# Design review: a nanobody against an SRPBCC domain protein

The site on this SRPBCC domain-containing protein, from a Bacteroidota bacterium, posed a problem of mixed chemistry. Aromatic rings, small polar side chains and charged groups lay together across a helical surface and neighbouring strands and loops. A binder had to cover nonpolar surface while compensating the polar groups it shielded from water.

Target sequence: MASNFTYKRSIAINAPLIKVWRILTDPASIKKIYFDMDWKTDWKKGSPIIFSGDYDHQYFEDKGNILDIEKEKFILFNYYNPDSGKKDIPENYTVMRFELEANKNETIFTVFQYGFANEQAFETVTTKWNFVLLTAKEMAEKLI

Starting nanobody (VHH): EVQLVESGGGLVQAGGSLRLSCVASGIDVSKAVLAWYRQPPGNERDWVATIYGSRTAYADSVKGRFTVSRDNAKNTLYLQMNSLEPEDTATYYCWDFRTEIWGQGTLVTVSS

Modelled complex:
């Protein structure tokens, strides 16, 4: 069962909390971090979030909800791909949490993910977040 | 339907080189987020490299020795592996981020 798989990765970013938060919530920054995908949401607890883009000339639209959020501290949200063949019920959503913590002049950005359908889905999560984490760090530190 | 087919694996002496290929169909490699993974015998799959547009990223263990690239005309992803070490022995897979489809894998064995 996927219930035993929880991903956790932290990275130190040489930038203040407010800048890292802005990078993680700004549409233009999100597009660069998340492989040219658009994230549409008002960033309020209980609100929907839509993840969309074009892949091989086909528009896709994945969905989720902001489960909980506190400015400059964390975002808890879930994710569901309508093209997955699974029913649109909470058990078929994966859950993500972004956390920010100040440590002296740095921000510690931590990503959690759980609710994986199977071990194969968990095995690939490192690739998805490794690139995201590095890109967010580079943008917040003004390296790209 | 998306398909990924790896080839180019084989037996090579330590210090040698190999080039792996991953031929894609059903997706456009020029716009895809594609990765190489490897699974050493008896171990879990490990990330090796990712390519997206002009951007590439590598696992620390292969950085400087492996190069990921693509040929858009052939819709093919490559992994150039140089200075091979016995710990590089694994089945190598290509993987597509959006569809989460894996290839069947190609075995690389590095002998001392």

The structures and binding effects described here, however plausible, were computed and not measured. Residues are numbered sequentially along each chain, not by an antibody scheme. At each step, a script made a substitution in the incumbent, the best design up to that point.

## 1. V33L

With V33L in CDR1, the nanobody was predicted to bind worse. The valine had rested against target F35, whereas the leucine variant could not be placed reliably on the target. The longer side chain may have crowded that spot, but no dependable contacts were available to show it. The starting design remained the incumbent.

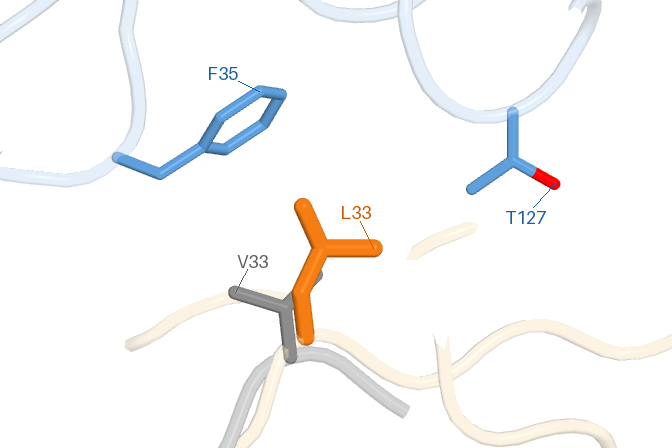
V33L beside target F35 and T127, with the old side chain in gray, the new one in orange and target residues in blue. These views use one predicted model apiece and draw its polar contacts as dashes; the text goes by what most predictions agree on, which may be fewer bonds.

## 2. F97D

F97D in CDR3 gave a design predicted to bind far better, and it became the incumbent. Phenylalanine had touched target F35 and K128. Aspartate gave up F35, lay against T127 and K128, and formed a salt bridge with the lysine. Among other adjustments, binder T50 gained a hydrogen bond to the backbone of target T127 and contact with F131. Pairing the lysine's positive charge probably mattered more than the aromatic packing it replaced.

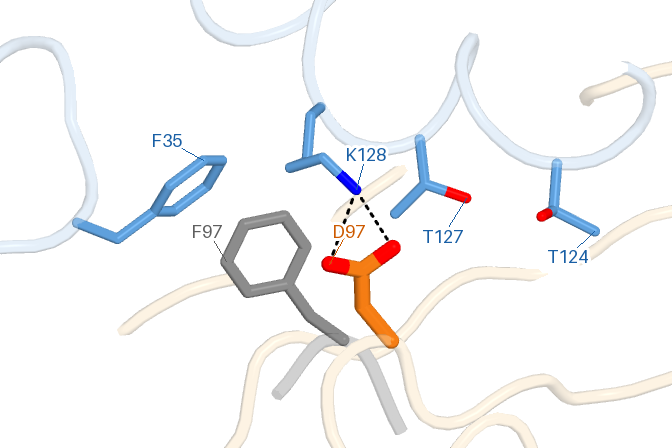
F97D with target F35, T124, T127 and K128.

## 3. D96I

The neighbouring CDR3 substitution, D96I, was predicted to make binding worse and was discarded. Aspartate had hydrogen-bonded to target Y55, while isoleucine, with no polar side-chain atoms, only grazed it. The backbone of binder D97 picked up a hydrogen bond to that tyrosine, apparently without making up the loss.

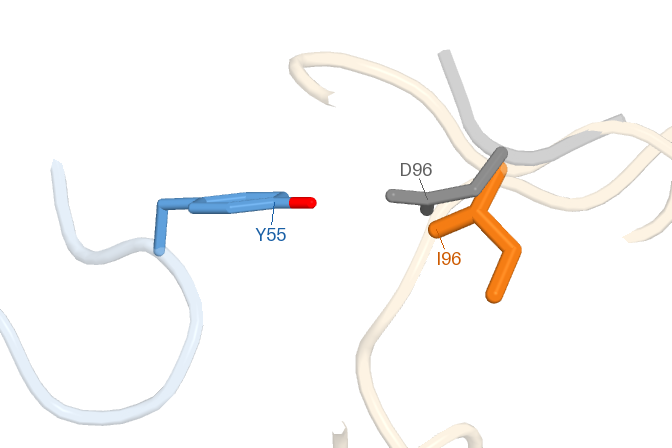
D96I next to target Y55.

## 4. R98W

Predicted binding was far worse with R98W in CDR3, so arginine stayed. Both side chains lay against target Y55 and F60, but only arginine formed a salt bridge with target D62. Binder T50 and A57 also lost touch with target F131. Covering the rings seemed insufficient without the positive charge.

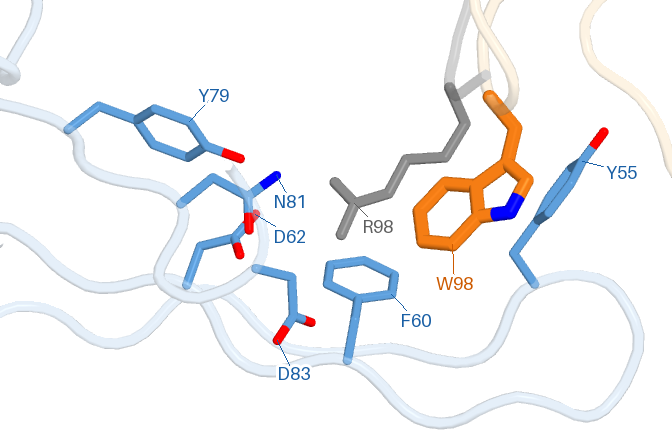
R98W among target Y55, F60, D62, Y79, N81 and D83.

## 5. E100D

The CDR3 variant E100D was predicted to bind far worse and was dropped. Glutamate had merely brushed target Q120, yet shortening it by a methylene group left no trustworthy model of the complex. The contacts did not explain so large an effect.

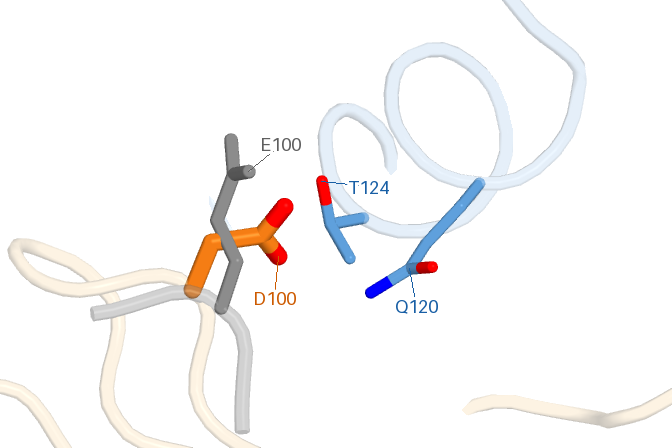
E100D near target Q120 and T124.

## 6. Y52R

In CDR2, Y52R produced a design predicted to bind far worse. Tyrosine had nestled against target F35, D36 and F131, hydrogen-bonding to D36 and the backbone of F35. The arginine variant had no well-defined binding mode. Although its charge might have suited target D36, a flexible chain was probably a poor substitute for a ring beside these phenylalanines. Tyrosine was retained.

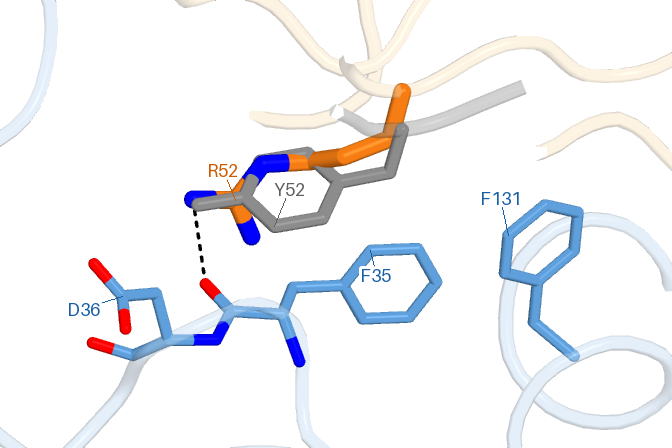
Y52R with target F35, D36 and F131.

## 7. D97Y

D97Y in CDR3 was predicted to bind worse than the incumbent, which kept its aspartate. Tyrosine met target F35 and K128, as the original phenylalanine had, and the salt bridge disappeared. Binder Y37 and T50 also lost their hydrogen bonds to the backbone of target T127. This supported a preference for negative charge over aromatic bulk here.

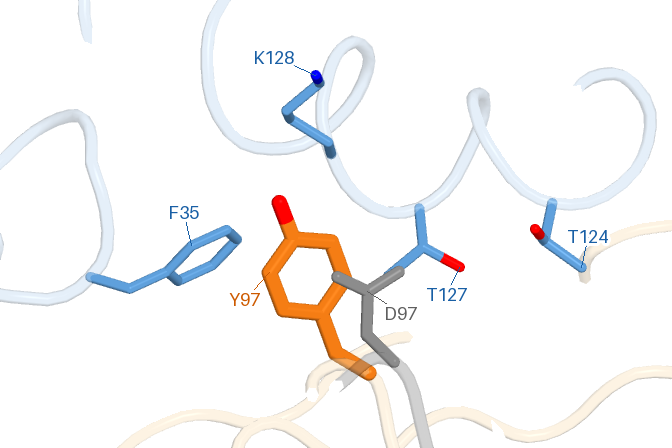
D97Y alongside target F35, T124, T127 and K128.

## 8. V29I

Carrying V29I in CDR1, the nanobody was predicted to bind better and took over as incumbent. Neither side chain made persistent contact with the target. Elsewhere, binder D28 reached target H57, binder T50 settled against target T127, and binder R98 hydrogen-bonded to target N81, although binder R55 lost its packing with target T135. The benefit was presumably indirect, perhaps because the extra carbon adjusted how the loop sat.

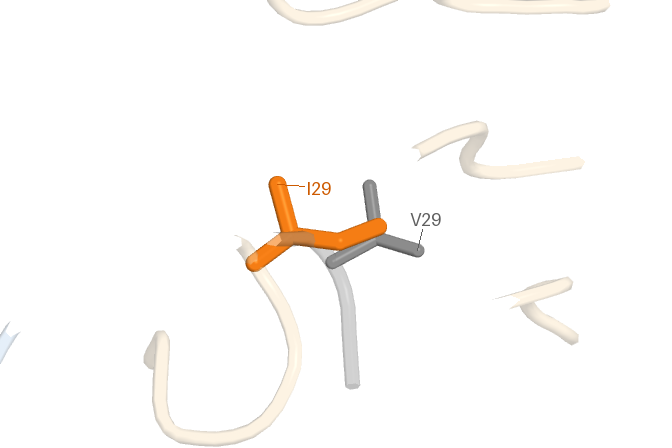
V29I, with no target residue close enough to be drawn.

## 9. R98W

R98W, repeated on the new incumbent, was again predicted to bind far worse and was rejected. Here the CDR3 arginine had salt bridges to target D62 and D83, a hydrogen bond to N81, and contact with Y55 and F60. With tryptophan, the complex could not be modelled with confidence, consistent with this acidic patch needing a positive partner.

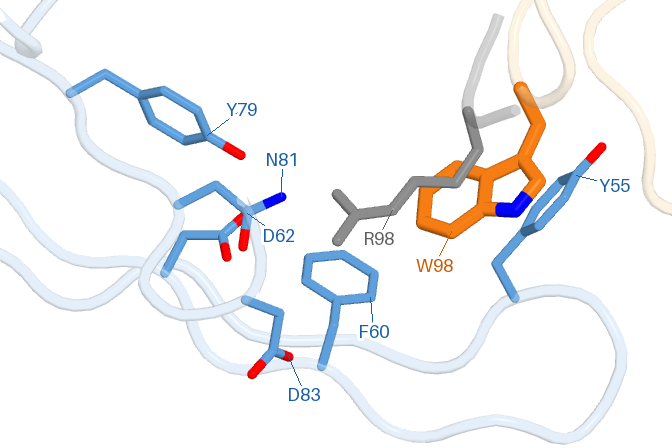
R98W shown with target Y55, F60, D62, Y79, N81 and D83.

## 10. T50S

T50S in CDR2 led to worse predicted binding, and threonine was kept. Serine preserved the hydrogen bond to the backbone of target T127 and the contact with F131, but no longer packed against T127. Binder E44 also came close to the like-charged target E123. Since both side chains carry a hydroxyl, threonine's methyl group likely contributed to the fit.

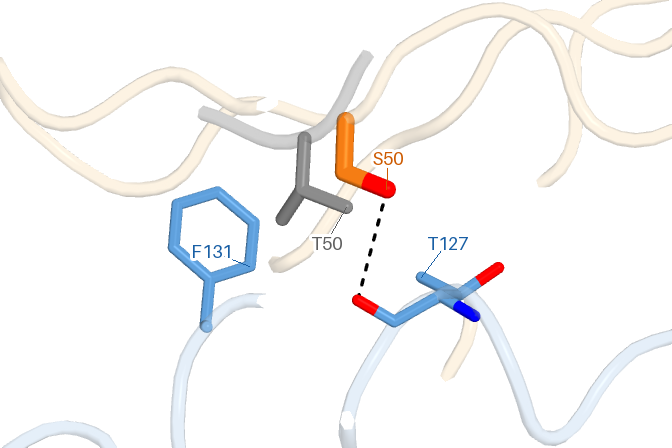
T50S beside target T127 and F131.

## 11. Y52I

The design with Y52I in CDR2 was predicted to bind far worse and was set aside. Isoleucine still touched target F35 and F131, but lost contact with D36 and the hydrogen bond to the F35 backbone. Together with the arginine result, this suggested that the position needed both a flat nonpolar face and a well-placed polar group.

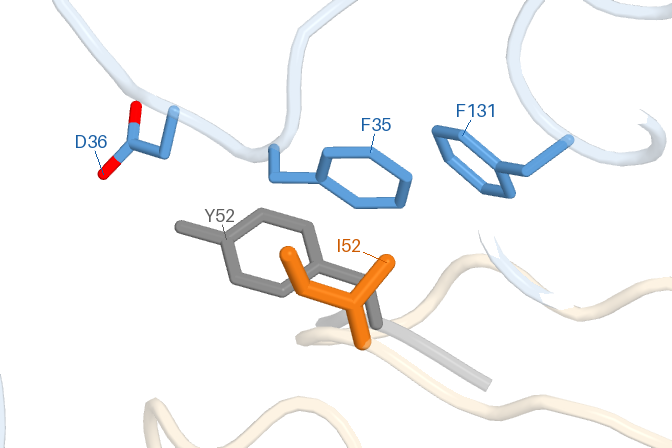
Y52I near target F35, D36 and F131.

## 12. D97P

With D97P in CDR3, binding was predicted to be far worse, leaving the incumbent unchanged. Proline sat against target T124 and T127 but offered no charge to K128. In CDR1, binder I27 and D28 also lost interactions with the target loop at D56 and H57. Proline's constrained backbone may have compounded the loss of the salt bridge.

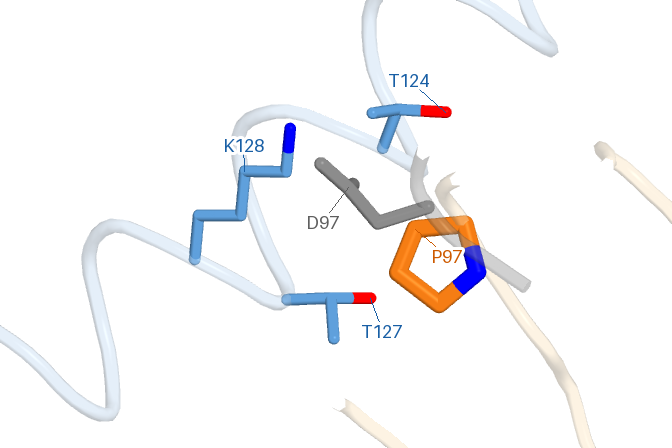
D97P with target T124, T127 and K128.

## 13. D96S

The CDR3 variant D96S was predicted to bind far worse and was not carried forward. The hydrogen bond to target Y55 vanished, and serine found no lasting partner on the target. The nanobody shifted, losing CDR1 interactions with target D56 and H57, while binder R98 gained a salt bridge to D56. As neither isoleucine nor serine could stand in, aspartate's carboxylate probably helped position this part of the interface.

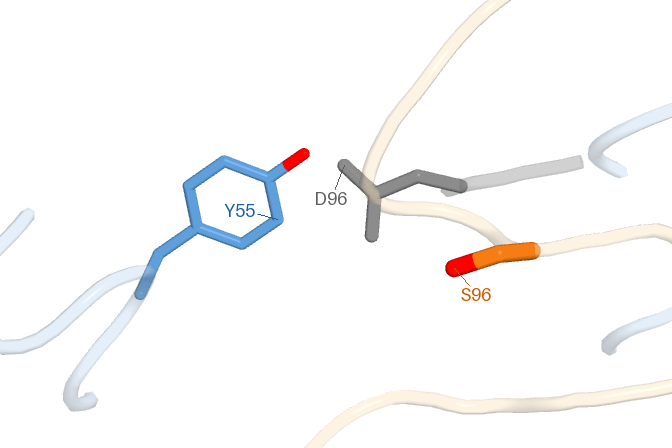
D96S beside target Y55.

## 14. K31Y

K31Y in CDR1 yielded a nanobody predicted to bind worse, so lysine remained. A salt bridge with target D54 was exchanged for contact with target H57, and binder W95 and W102 lost their interactions with target Q120. The ring apparently offered less than the charge pair at this acidic stretch.

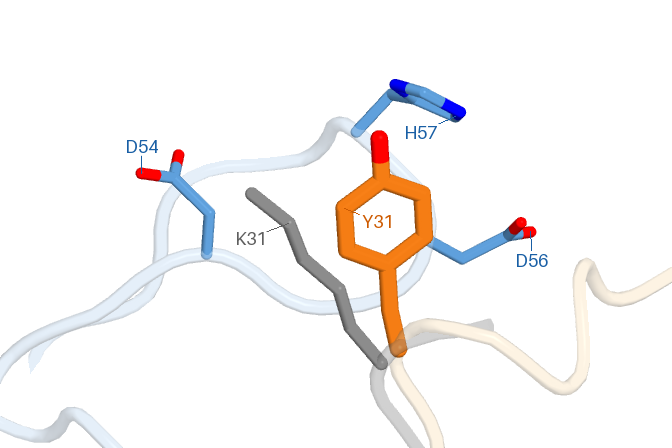
K31Y with target D54, D56 and H57.

## 15. D97M

Far worse binding was predicted for D97M in CDR3, and aspartate stayed. Methionine touched target F35 and K128 without a salt bridge, and binder T50 lost its hydrogen bond to the backbone of target T127. Aromatic, cyclic and flexible neutral residues had all fallen short of aspartate, pointing to charge as its likely advantage.

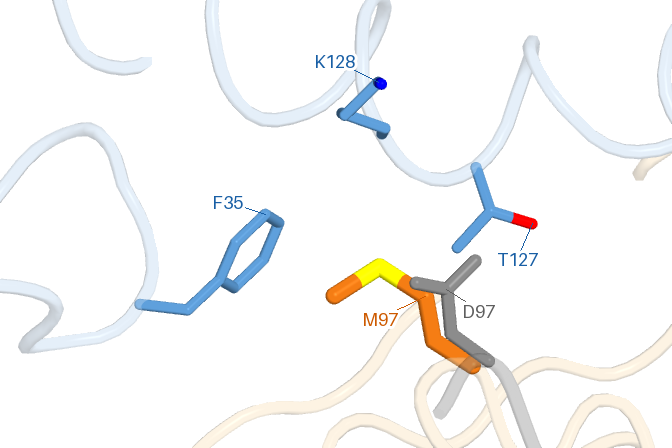
D97M near target F35, T127 and K128.

## 16. A57V

The CDR2 variant A57V was predicted to bind better and became the incumbent. Alanine had reached only target F131, whereas valine touched both F131 and L134. Binder R55 regained its packing with target T135, and the backbone of binder V33 hydrogen-bonded to target Y55, though binder R98 lost its bond to target N81. Valine's extra methyl groups probably covered the helix's nonpolar patch more fully.

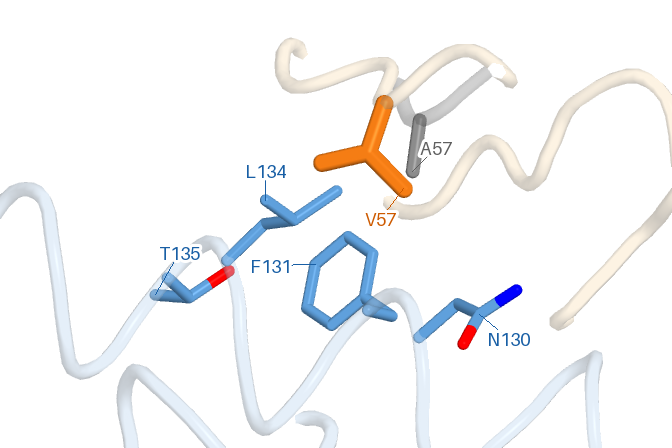
A57V alongside target N130, F131, L134 and T135.

## The resulting design

The best design combined F97D, V29I and A57V. It was predicted to bind far better than the starting nanobody, with a confidently modelled interface.

Final sequence: EVQLVESGGGLVQAGGSLRLSCVASGIDISKAVLAWYRQPPGNERDWVATIYGSRTVYADSVKGRFTVSRDNAKNTLYLQMNSLEPEDTATYYCWDDRTEIWGQGTLVTVSS

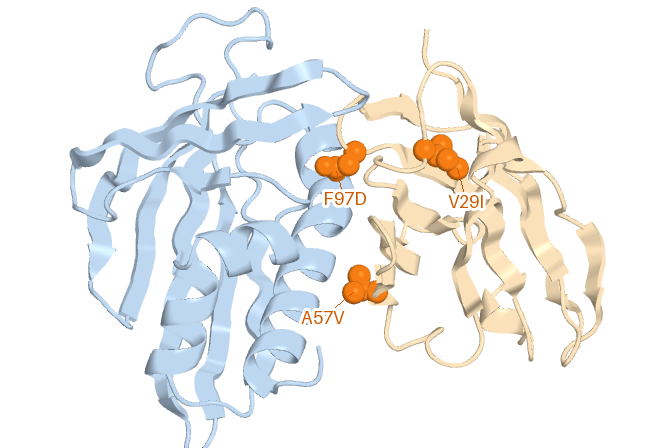
The whole final complex, with the target in pale blue, the binder in pale orange and side chains that differ from the start as orange spheres.

## What this target wants from a binder

The predictions favored matched charges: aspartate at binder position 97 facing target K128, arginine at 98 reaching target D62 alongside Y55 and F60, and lysine at 31 near target D54. They also favored aspartate at binder 96, hydrogen-bonded to target Y55, and tyrosine at binder 52, combining packing and hydrogen bonds around target F35, D36 and F131.

Along the helical surface, compact branched side chains fared best: threonine at binder 50 against target T127, and valine at binder 57 over target F131 and L134. In CDR1, valine was preferred to leucine at 33, and isoleucine at 29 seemed to help indirectly. Binder Y37, R45, W47, R55, W95 and W102 also engaged the helical surface in the final model, but were never varied.

The predictions disfavored trading a salt bridge or hydrogen bond for nonpolar contact, even when the new side chain still touched the target. They also argued against assuming that conservative substitutions are harmless, since V33L, T50S and especially E100D were all predicted to bind worse.